The starting design is a nanobody set against a GIY-YIG domain-containing protein from Bacillota, meeting its helices and loops with all three CDRs and part of the framework. Every structure and outcome here comes from a predictive model, and real binding may differ.

Target: MNRRQELNQMYKEIKIEAGVYQIRNTKNGKIFVAGTNNLKTMNGKRFELQMGTSYNKPLQQDWKEFGEDAFVFEILEKIEPKEDPFFDLKGAVSKREAYWIERLEPFGEKGYNGDGK

Starting nanobody: EVQLLESGGGEVQPGGSLRLSCAASGFLFSNYITSWYRQAPGKQREWVSTIFPSGRTGYAESVKGRFTISRDNAKNTLYLQMSSLRAEDTAVYYCAAYSSSSEGSGGFSYWGQGTLVTVKP

Co-folded model of the target and the binder:
Amino acid sequence: MNRRQELNQMYKEIKIEAGVYQIRNTKNGKIFVAGTNNLKTMNGKRFELQMGTSYNKPLQQDWKEFGEDAFVFEILEKIEPKEDPFFDLKGAVSKREAYWIERLEPFGEKGYNGDGK
Amino acid sequence: EVQLLESGGGEVQPGGSLRLSCAASGFLFSNYITSWYRQAPGKQREWVSTIFPSGRTGYAESVKGRFTISRDNAKNTLYLQMSSLRAEDTAVYYCAAYSSSSEGSGGFSYWGQGTLVTVKP
Repeated sequence: MNRRQELNQMYKEIKIEAGVYQIRNTKNGKIFVAGTNNLKTMNGKRFELQMGTSYNKPLQQDWKEFGEDAFVFEILEKIEPKEDPFFDLKGAVSKREAYWIERLEPFGEKGYNGDGK
Repeated sequence: EVQLLESGGGEVQPGGSLRLSCAASGFLFSNYITSWYRQAPGKQREWVSTIFPSGRTGYAESVKGRFTISRDNAKNTLYLQMSSLRAEDTAVYYCAAYSSSSEGSGGFSYWGQGTLVTVKP
């Protein structure tokens, strides 16, 4: 395998993964569920919480109260984009996000979804 | 333009019943996760109930067995049937529609202005 073929193979192995993830407070069991076109978004969400700048105020409050070590970031589902140029990745992510939200019901006492402006 | 308009609030005695309505324009309720929230004076807004596109429902423990969420797709209207009302149910009730976010916002996208329910002592 020549150098060009080796670089192409490495590039194909680097991929953006869409999916659904949760942030779970291990002290009270509350969860936040979200879908994303890029699961690296979890790193950005963690950074926002660390800096105190999350728009999800209930989650930010508990992050401060319980501390960062109380929280776990977990992938619930990975969604592989299809190479079809008509594949609706955003729609696929939205359908799986809705599935996990219905299954886990992260509202009220169970979670942080809904009332985060 | 998306609008949510609640109605049906009023004064009732303990043990009474009310039905709240939320009329939507600009989108179809049947395609969204839709919910009722309430806010009592001096308290934070709290989740009451959700109905999913599948028709499945969820309830806060404080209202389970007393409140029923439903949806009329032909009228594009969300309902909350409240029975066995108690003083602690006094609040402004809001309807909300969850638009699935493309980048993990996790919040409800649309809110109504609220309708007041008062349960007299």

Numbering runs sequentially along each chain and follows no antibody scheme. The nanobody's Ile33, Phe52 and Tyr98 surround target Ile101, while its Trp47, Phe52 and Phe108 gather around target Phe107. In CDR2, Ser54 and Arg56 engage target Glu102. In CDR3, Tyr98 and Ser100 hydrogen-bond to target Glu97, and Gly104 pairs backbone to backbone with target Gly35. All changes are made in the nanobody, each mutant being built on and compared with the incumbent, the best design so far.

## Mutant 1: positions 100, 102 and 108

Q: Ser100 contacts target Ser94 and Glu97, Ser102 rests on target Lys90, and Phe108 lies against target Phe107 and Gly114. What happens with asparagine in place of Ser100, aspartate in place of Ser102 and tyrosine in place of Phe108?

A: Predicted binding is far weaker. The model finds no reliable placement for the nanobody, so no single change can be blamed.

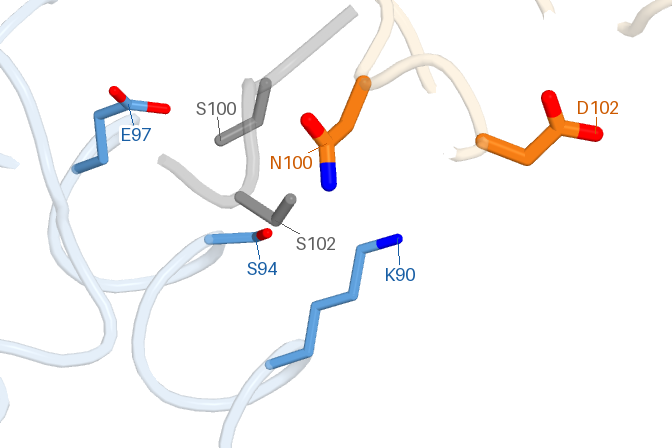
Asn100 and Asp102 laid onto the incumbent's pose near target Lys90, Ser94 and Glu97, with old side chains gray, new ones orange and target residues blue. Only one of the repeated predictions is pictured each time, with dashes for its possible hydrogen bonds; the discussion ignores those that don't recur across predictions.

## Mutant 2: position 33

Q: Ile33 in CDR1 sits against target Ala98 and Ile101. How does arginine in place of Ile33 fare?

A: It ranks far lower, and the binding geometry becomes uncertain. A long, charged side chain probably suits this nonpolar helix surface poorly.

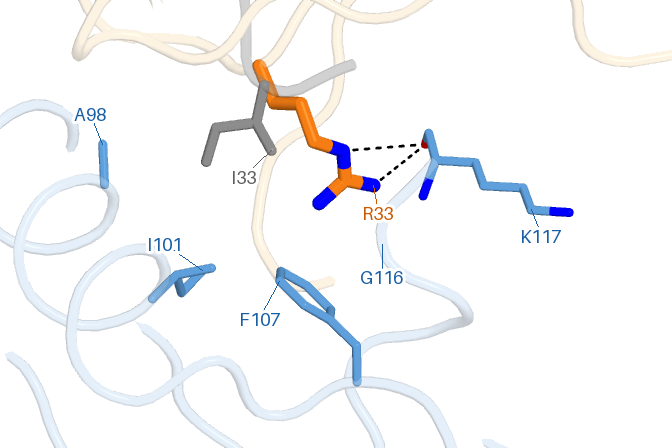
Arginine in place of Ile33, with target Ala98, Ile101 and Phe107.

## Mutant 3: position 104

Q: Gly104 shares a backbone hydrogen bond with target Gly35, in a strand. What does tryptophan in place of Gly104 do?

A: The calculation disfavors it. Trp104 makes no lasting contact, and the nanobody's Ser100 loses its bond to target Glu97. The bulky ring may push CDR3 out of position.

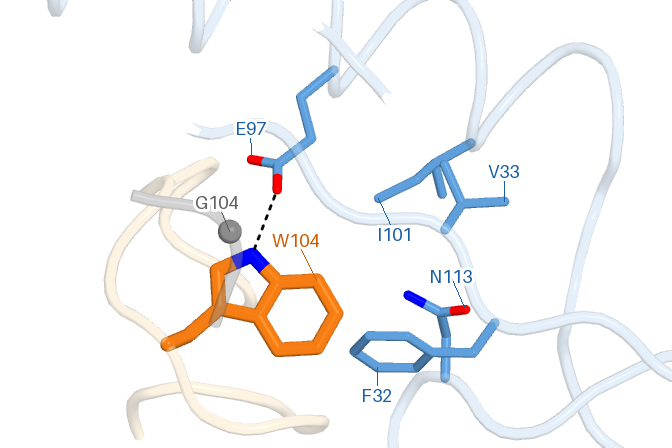
Tryptophan in place of Gly104, the old binder laid onto the new pose, with target Phe32, Val33 and Glu97.

## Mutant 4: position 56

Q: Arg56 forms a salt bridge with target Glu102. What follows from lysine in place of Arg56?

A: Predicted binding is stronger, and this mutant becomes the incumbent. Lys56 lies along target Glu102, hydrogen-bonds to its backbone and forms a salt bridge with target Glu105. The nanobody's Ser101 also gains a backbone bond to target Glu97. Lysine's compact charged tip seems to fit this acidic helix end better than arginine's broad one.

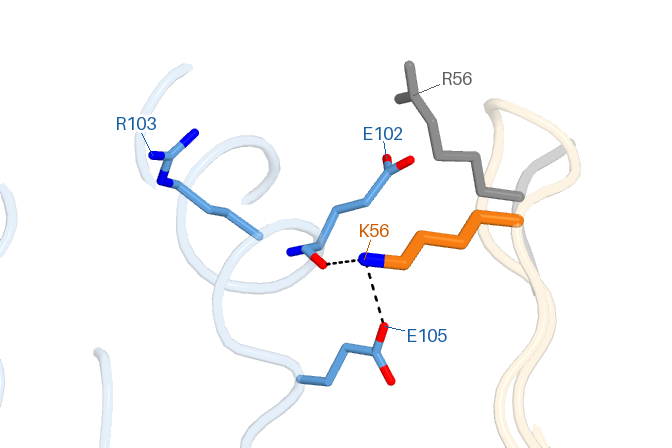
Lysine in place of Arg56, with target Glu102, Arg103 and Glu105.

## Mutant 5: positions 33, 52 and 56

Q: Ile33 touches target Ile101, Phe52 spans target Ile101, Glu102, Glu105 and Phe107, and Lys56 engages both glutamates. What about valine in place of both Ile33 and Phe52, with glutamate in place of Lys56?

A: This set is strongly disfavored, leaving no trustworthy pose. The valines may cover too little surface, and Glu56 may repel the target's glutamates, but these effects cannot be separated.

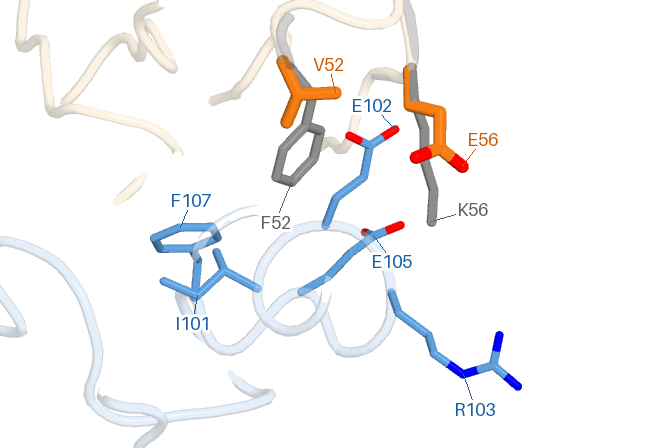
Val52 and Glu56 laid onto the incumbent's pose, with target Ile101, Glu102, Glu105 and Phe107.

## Mutant 6: positions 52, 105 and 106

Q: Phe52 covers the patch around target Ile101. Ser105 and Gly106 graze target Phe32, and Gly106 also skims target Asn113 and Gly114. What comes of tryptophan in place of Phe52, arginine in place of Ser105 and glutamine in place of Gly106?

A: The mutant ranks much lower and cannot be placed with confidence. All three residues grow, so crowding is plausible, though its location is unknown.

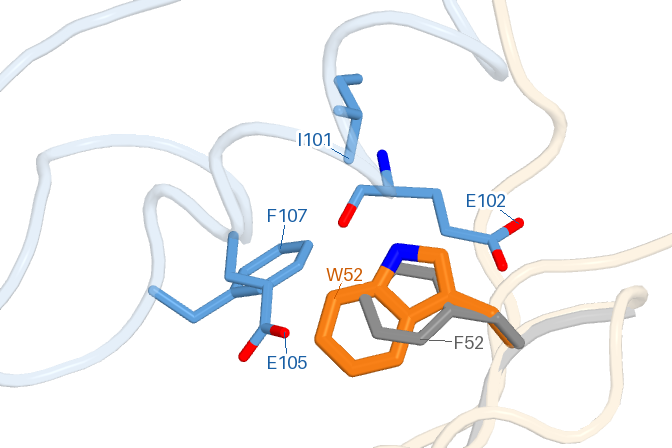
Tryptophan in place of Phe52, laid onto the incumbent's pose, with target Ile101, Glu102, Glu105 and Phe107.

## Mutant 7: positions 52, 56 and 105

Q: Phe52 and Lys56 both meet target Glu102 and Glu105, while Ser105 brushes target Phe32. How do valine in place of Phe52, histidine in place of Lys56 and glycine in place of Ser105 compare?

A: Predicted binding is much weaker, and no dependable complex emerges. Losing the phenyl ring could contribute, as could trading lysine's charge for a mostly neutral histidine.

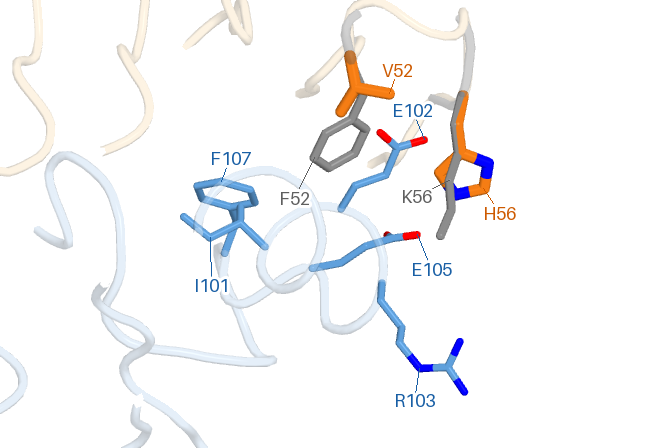
Val52 and His56 laid onto the incumbent's pose, with target Ile101, Glu102, Glu105 and Phe107.

## Mutant 8: position 58

Q: Gly58 in CDR2 only just reaches target Glu105. What is the effect of alanine in place of Gly58?

A: The calculation favors it, and Ala58 is carried forward. Its own contact stays marginal. In CDR3, the Gly104 backbone gains a hydrogen bond to target Tyr21 and Ser105 gains one to target Lys45, while Ser101 loses its bond to target Glu97. Alanine may steady the backbone, but the local contacts do not explain the gain.

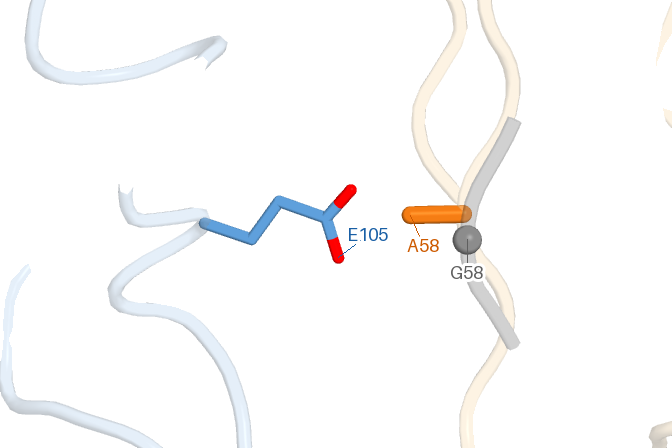
Alanine in place of Gly58, with target Glu105.

## Mutant 9: position 104

Q: The Gly104 backbone now bonds to target Tyr21 and Gly35. What happens with serine in place of Gly104?

A: The ranking is about the same, and glycine stays. Ser104 holds no steady contact, and Ser105 loses its bond to target Lys45. Since serine and tryptophan both give up the strand contact, tryptophan's penalty more likely reflects its bulk.

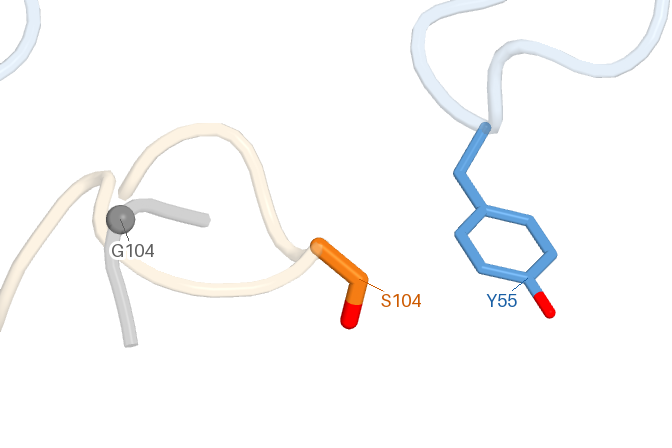
Serine in place of Gly104, the old binder laid onto the new pose, with target Tyr55.

## Mutant 10: positions 53, 102 and 103

Q: Pro53 has no regular partner, Ser102 bonds through its backbone to target Thr36 and Asn37, and Glu103 skims target Thr36, Thr41 and Lys45. What about isoleucine in place of Pro53, valine in place of Ser102 and aspartate in place of Glu103?

A: This mutant ranks higher, and all three changes join the incumbent. Val102 keeps the backbone bond to target Asn37 and nestles against that residue and target Lys90 and Val93. Ile53 grazes target Ala98, and Asp103 remains peripheral. Valine's nonpolar contact is a plausible source of the gain, although no mutant isolates it.

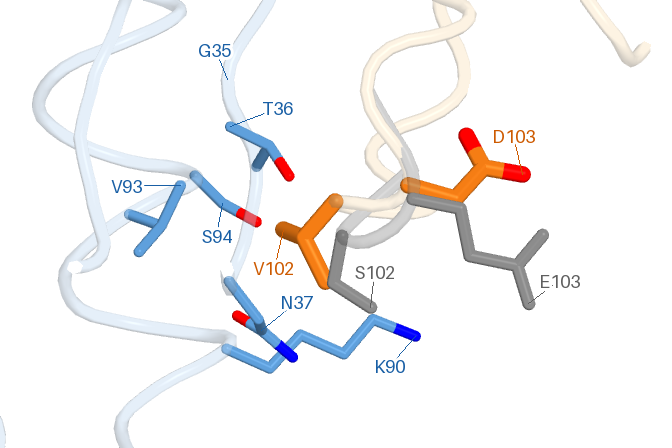
Val102 and Asp103 as new residues, with target Thr36, Asn37, Lys90 and Val93.

## Mutant 11: positions 50, 56 and 98

Q: Thr50 leans on target Phe107, Lys56 engages target Glu102 and Glu105, and Tyr98 contacts target Glu97 and Ile101. What results from lysine in place of Thr50, histidine in place of Lys56 and valine in place of Tyr98?

A: The calculation disfavors it heavily and settles on no reliable arrangement. Three interface residues change character at once, and any of them might be responsible.

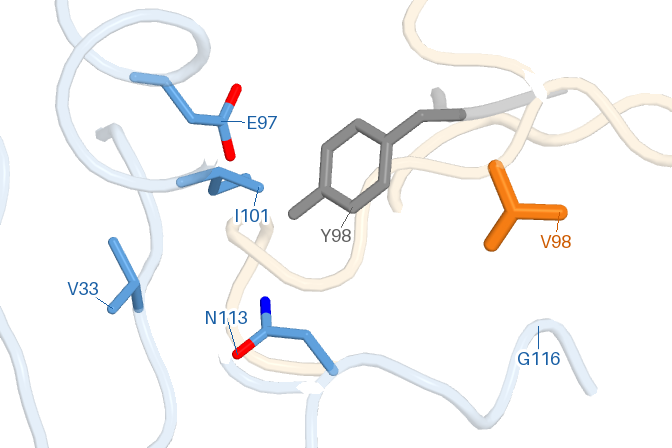
Valine in place of Tyr98, laid onto the incumbent's pose, with target Val33, Glu97 and Ile101.

## Mutant 12: position 109

Q: Ser109 in CDR3 has no consistent contact with the target. How does glutamine in place of Ser109 rank?

A: It roughly ties, so the incumbent stands. Gln109 reaches target Gly116, and the nanobody's Phe108 gains a backbone bond to target Gly114. Contacts with this possibly mobile chain end may be worth little.

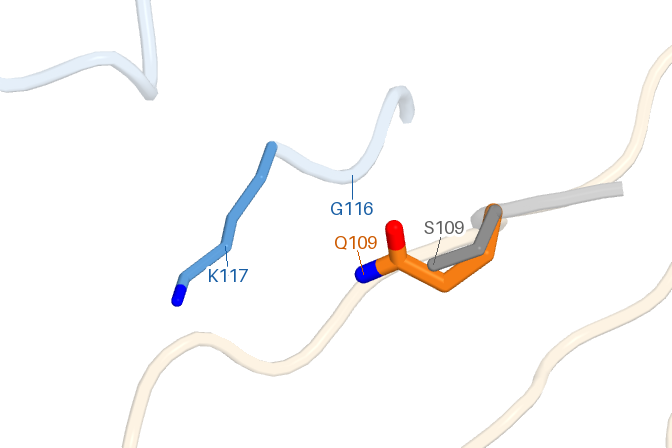
Glutamine in place of Ser109, with target Gly116 and Lys117.

## Mutant 13: position 34

Q: Thr34 in CDR1 makes no lasting target contact. What does methionine in place of Thr34 do?

A: Predicted binding is essentially unchanged, and threonine is kept. Met34 also stays off the target. The nanobody's Trp111 meets target Asp115, while its Thr50 and Phe108 lose touch with target Phe107 and Gly114, respectively. These shifts may cancel.

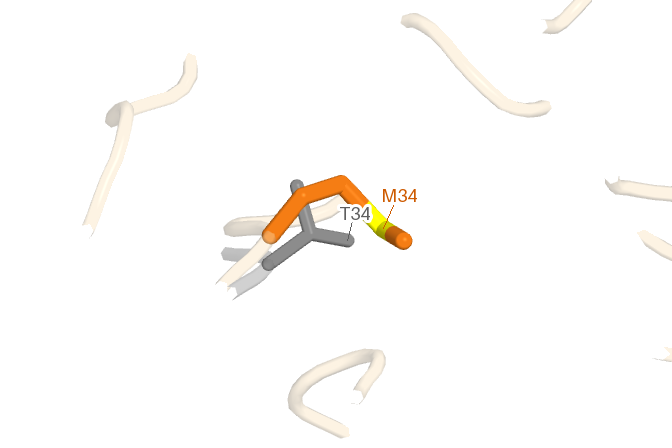
Methionine in place of Thr34, with no target residue near enough to draw.

## Mutant 14: position 32

Q: Tyr32 in CDR1 lacks a steady partner on the target. What follows from arginine in place of Tyr32?

A: The calculation has no clear preference, and the change is not adopted. Arg32 finds no partner either, but the nanobody shifts. Its Tyr37 and Ser100 gain bonds to target Asp115 and Ser94, while its Tyr98 and Val102 lose theirs to target Glu97 and Asn37, apparently an even trade.

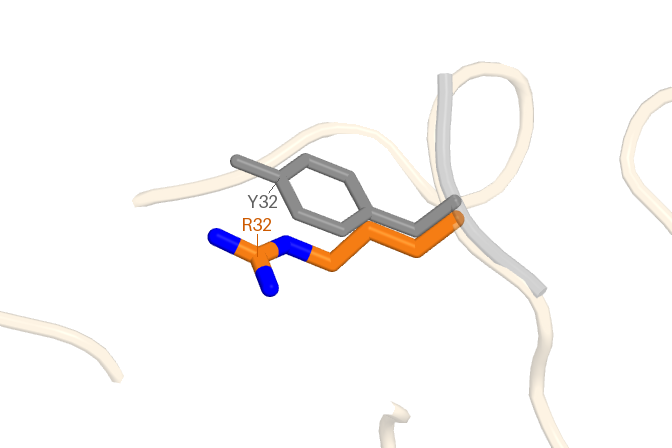
Arginine in place of Tyr32, with no target residue within drawing range.

## Mutant 15: position 54

Q: Ser54 hydrogen-bonds to target Glu102. How does glycine in place of Ser54 fare?

A: It ranks lower. Gly54 makes no stable contact, which suggests that the hydroxyl's bond to the carboxylate matters. Glycine may also loosen the loop.

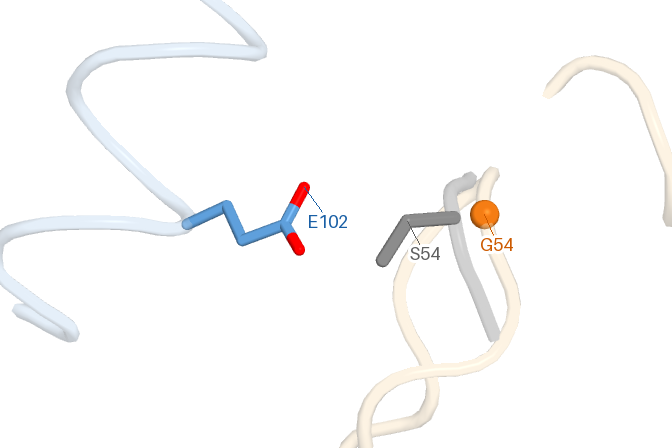
Glycine in place of Ser54, with target Glu102.

## Mutant 16: position 100

Q: Ser100 hydrogen-bonds to target Glu97. What happens with arginine in place of Ser100?

A: Predicted binding stays about level, and serine remains. Arg100 forms no salt bridge with target Glu97 and merely brushes target Lys90 and Ser94. The nanobody's Tyr98 loses its hold on that glutamate, while its Val102 gains contact with target Ser94. Arginine is probably too long to use the nearby charge.

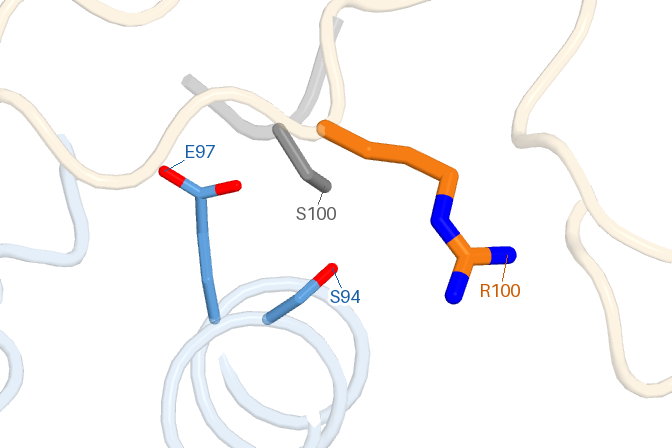
Arginine in place of Ser100, with target Ser94 and Glu97.

## Mutant 17: positions 99, 100 and 106

Q: Ser99 has no regular contact, Ser100 bonds to target Glu97, and Gly106 grazes target Phe32, Ala34 and Glu97. What about arginine in place of Ser99, aspartate in place of Ser100 and tyrosine in place of Gly106?

A: The calculation disfavors the combination. Arg99 stays unengaged, Tyr106 rests on target Phe32 and Lys45, and Asp100 bonds to target Ser94 but sits near the like-charged target Glu97. Although Ser101 gains bonds to that glutamate, CDR3 loses its backbone bonds to target Tyr21, Gly35 and Asn37. Repulsion and a displaced loop may outweigh the new contacts.

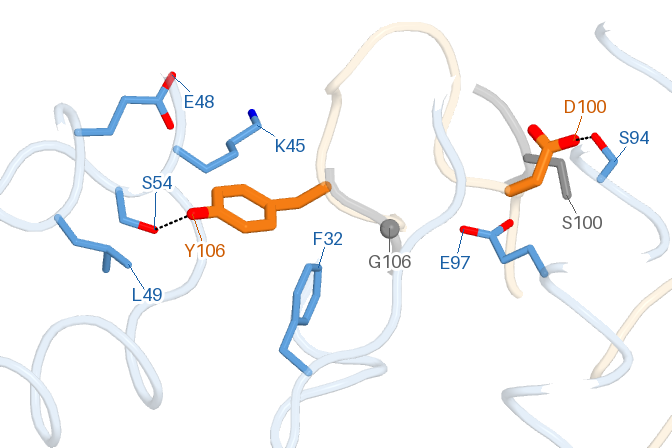
Asp100 and Tyr106 as new residues, with target Phe32, Lys45, Ser94 and Glu97.

## Mutant 18: position 52

Q: Phe52 lies across target Ile101, Glu102, Glu105 and Phe107. What is the effect of leucine in place of Phe52?

A: Predicted binding is far weaker. Leu52 reaches only target Glu102, and the nanobody's Lys56 loses its grip on that residue, though Ser54 gains a backbone bond to it. Being nonpolar seems insufficient here: the flat ring probably both covers the patch and helps position the lysine.

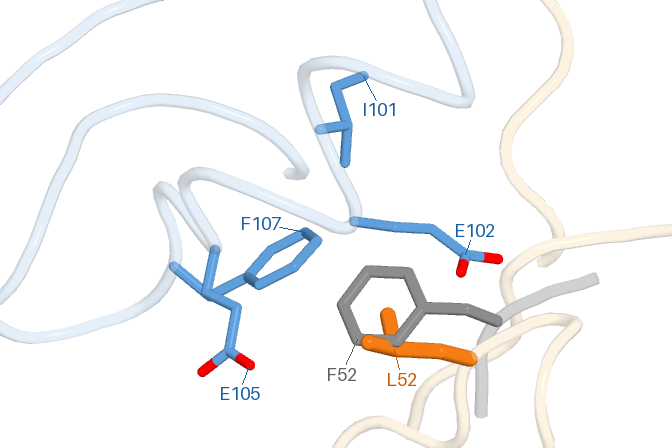
Leucine in place of Phe52, with target Ile101, Glu102, Glu105 and Phe107.

## The resulting design

Mutant 10 is the best overall and ranks far higher than the start. It carries Ile53, Lys56, Ala58, Val102 and Asp103, and its interface is predicted with confidence.

Final nanobody: EVQLLESGGGEVQPGGSLRLSCAASGFLFSNYITSWYRQAPGKQREWVSTIFISGKTAYAESVKGRFTISRDNAKNTLYLQMSSLRAEDTAVYYCAAYSSSVDGSGGFSYWGQGTLVTVKP

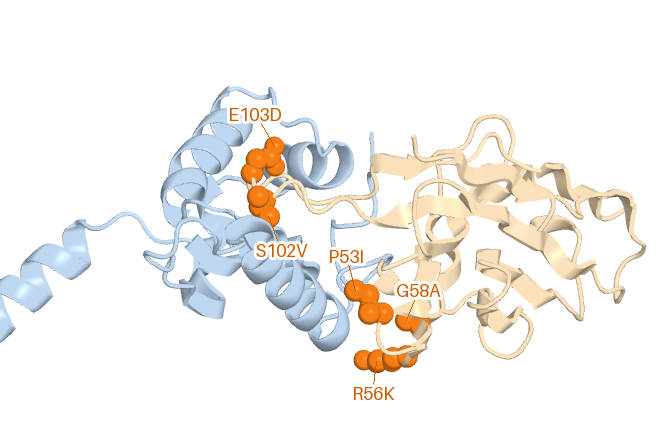
The whole final complex, with the target pale blue, the nanobody pale orange and side chains that differ from the start as orange spheres.

## What this target wants

The predictions favor a nonpolar core over target Ile101 and Phe107. The nanobody's Phe52 and Ile33 have the clearest support, since leucine at 52 or arginine at 33 is very costly alone. Its Trp47, Thr50, Tyr98 and Phe108 complete that surface, though none is tested singly. Beside the core, target Glu102 and Glu105 favor a small hydrogen-bond donor at nanobody position 54 and lysine over arginine at 56, with alanine preferred to glycine at 58.

In CDR3, the favored design keeps a small residue at 104, backbone bonds to target Gly35 and Asn37, and Val102 against target Lys90 and Val93, although valine shares credit with Ile53 and Asp103. The changes tried at nanobody positions 32, 34 and 109 bring no predicted gain. The calculations argue against charge at 33, losing the ring at 52 or the hydroxyl at 54, and bulk at 104. Less certainly, since the evidence comes from combined changes, they also argue against acidic side chains facing the target's glutamates.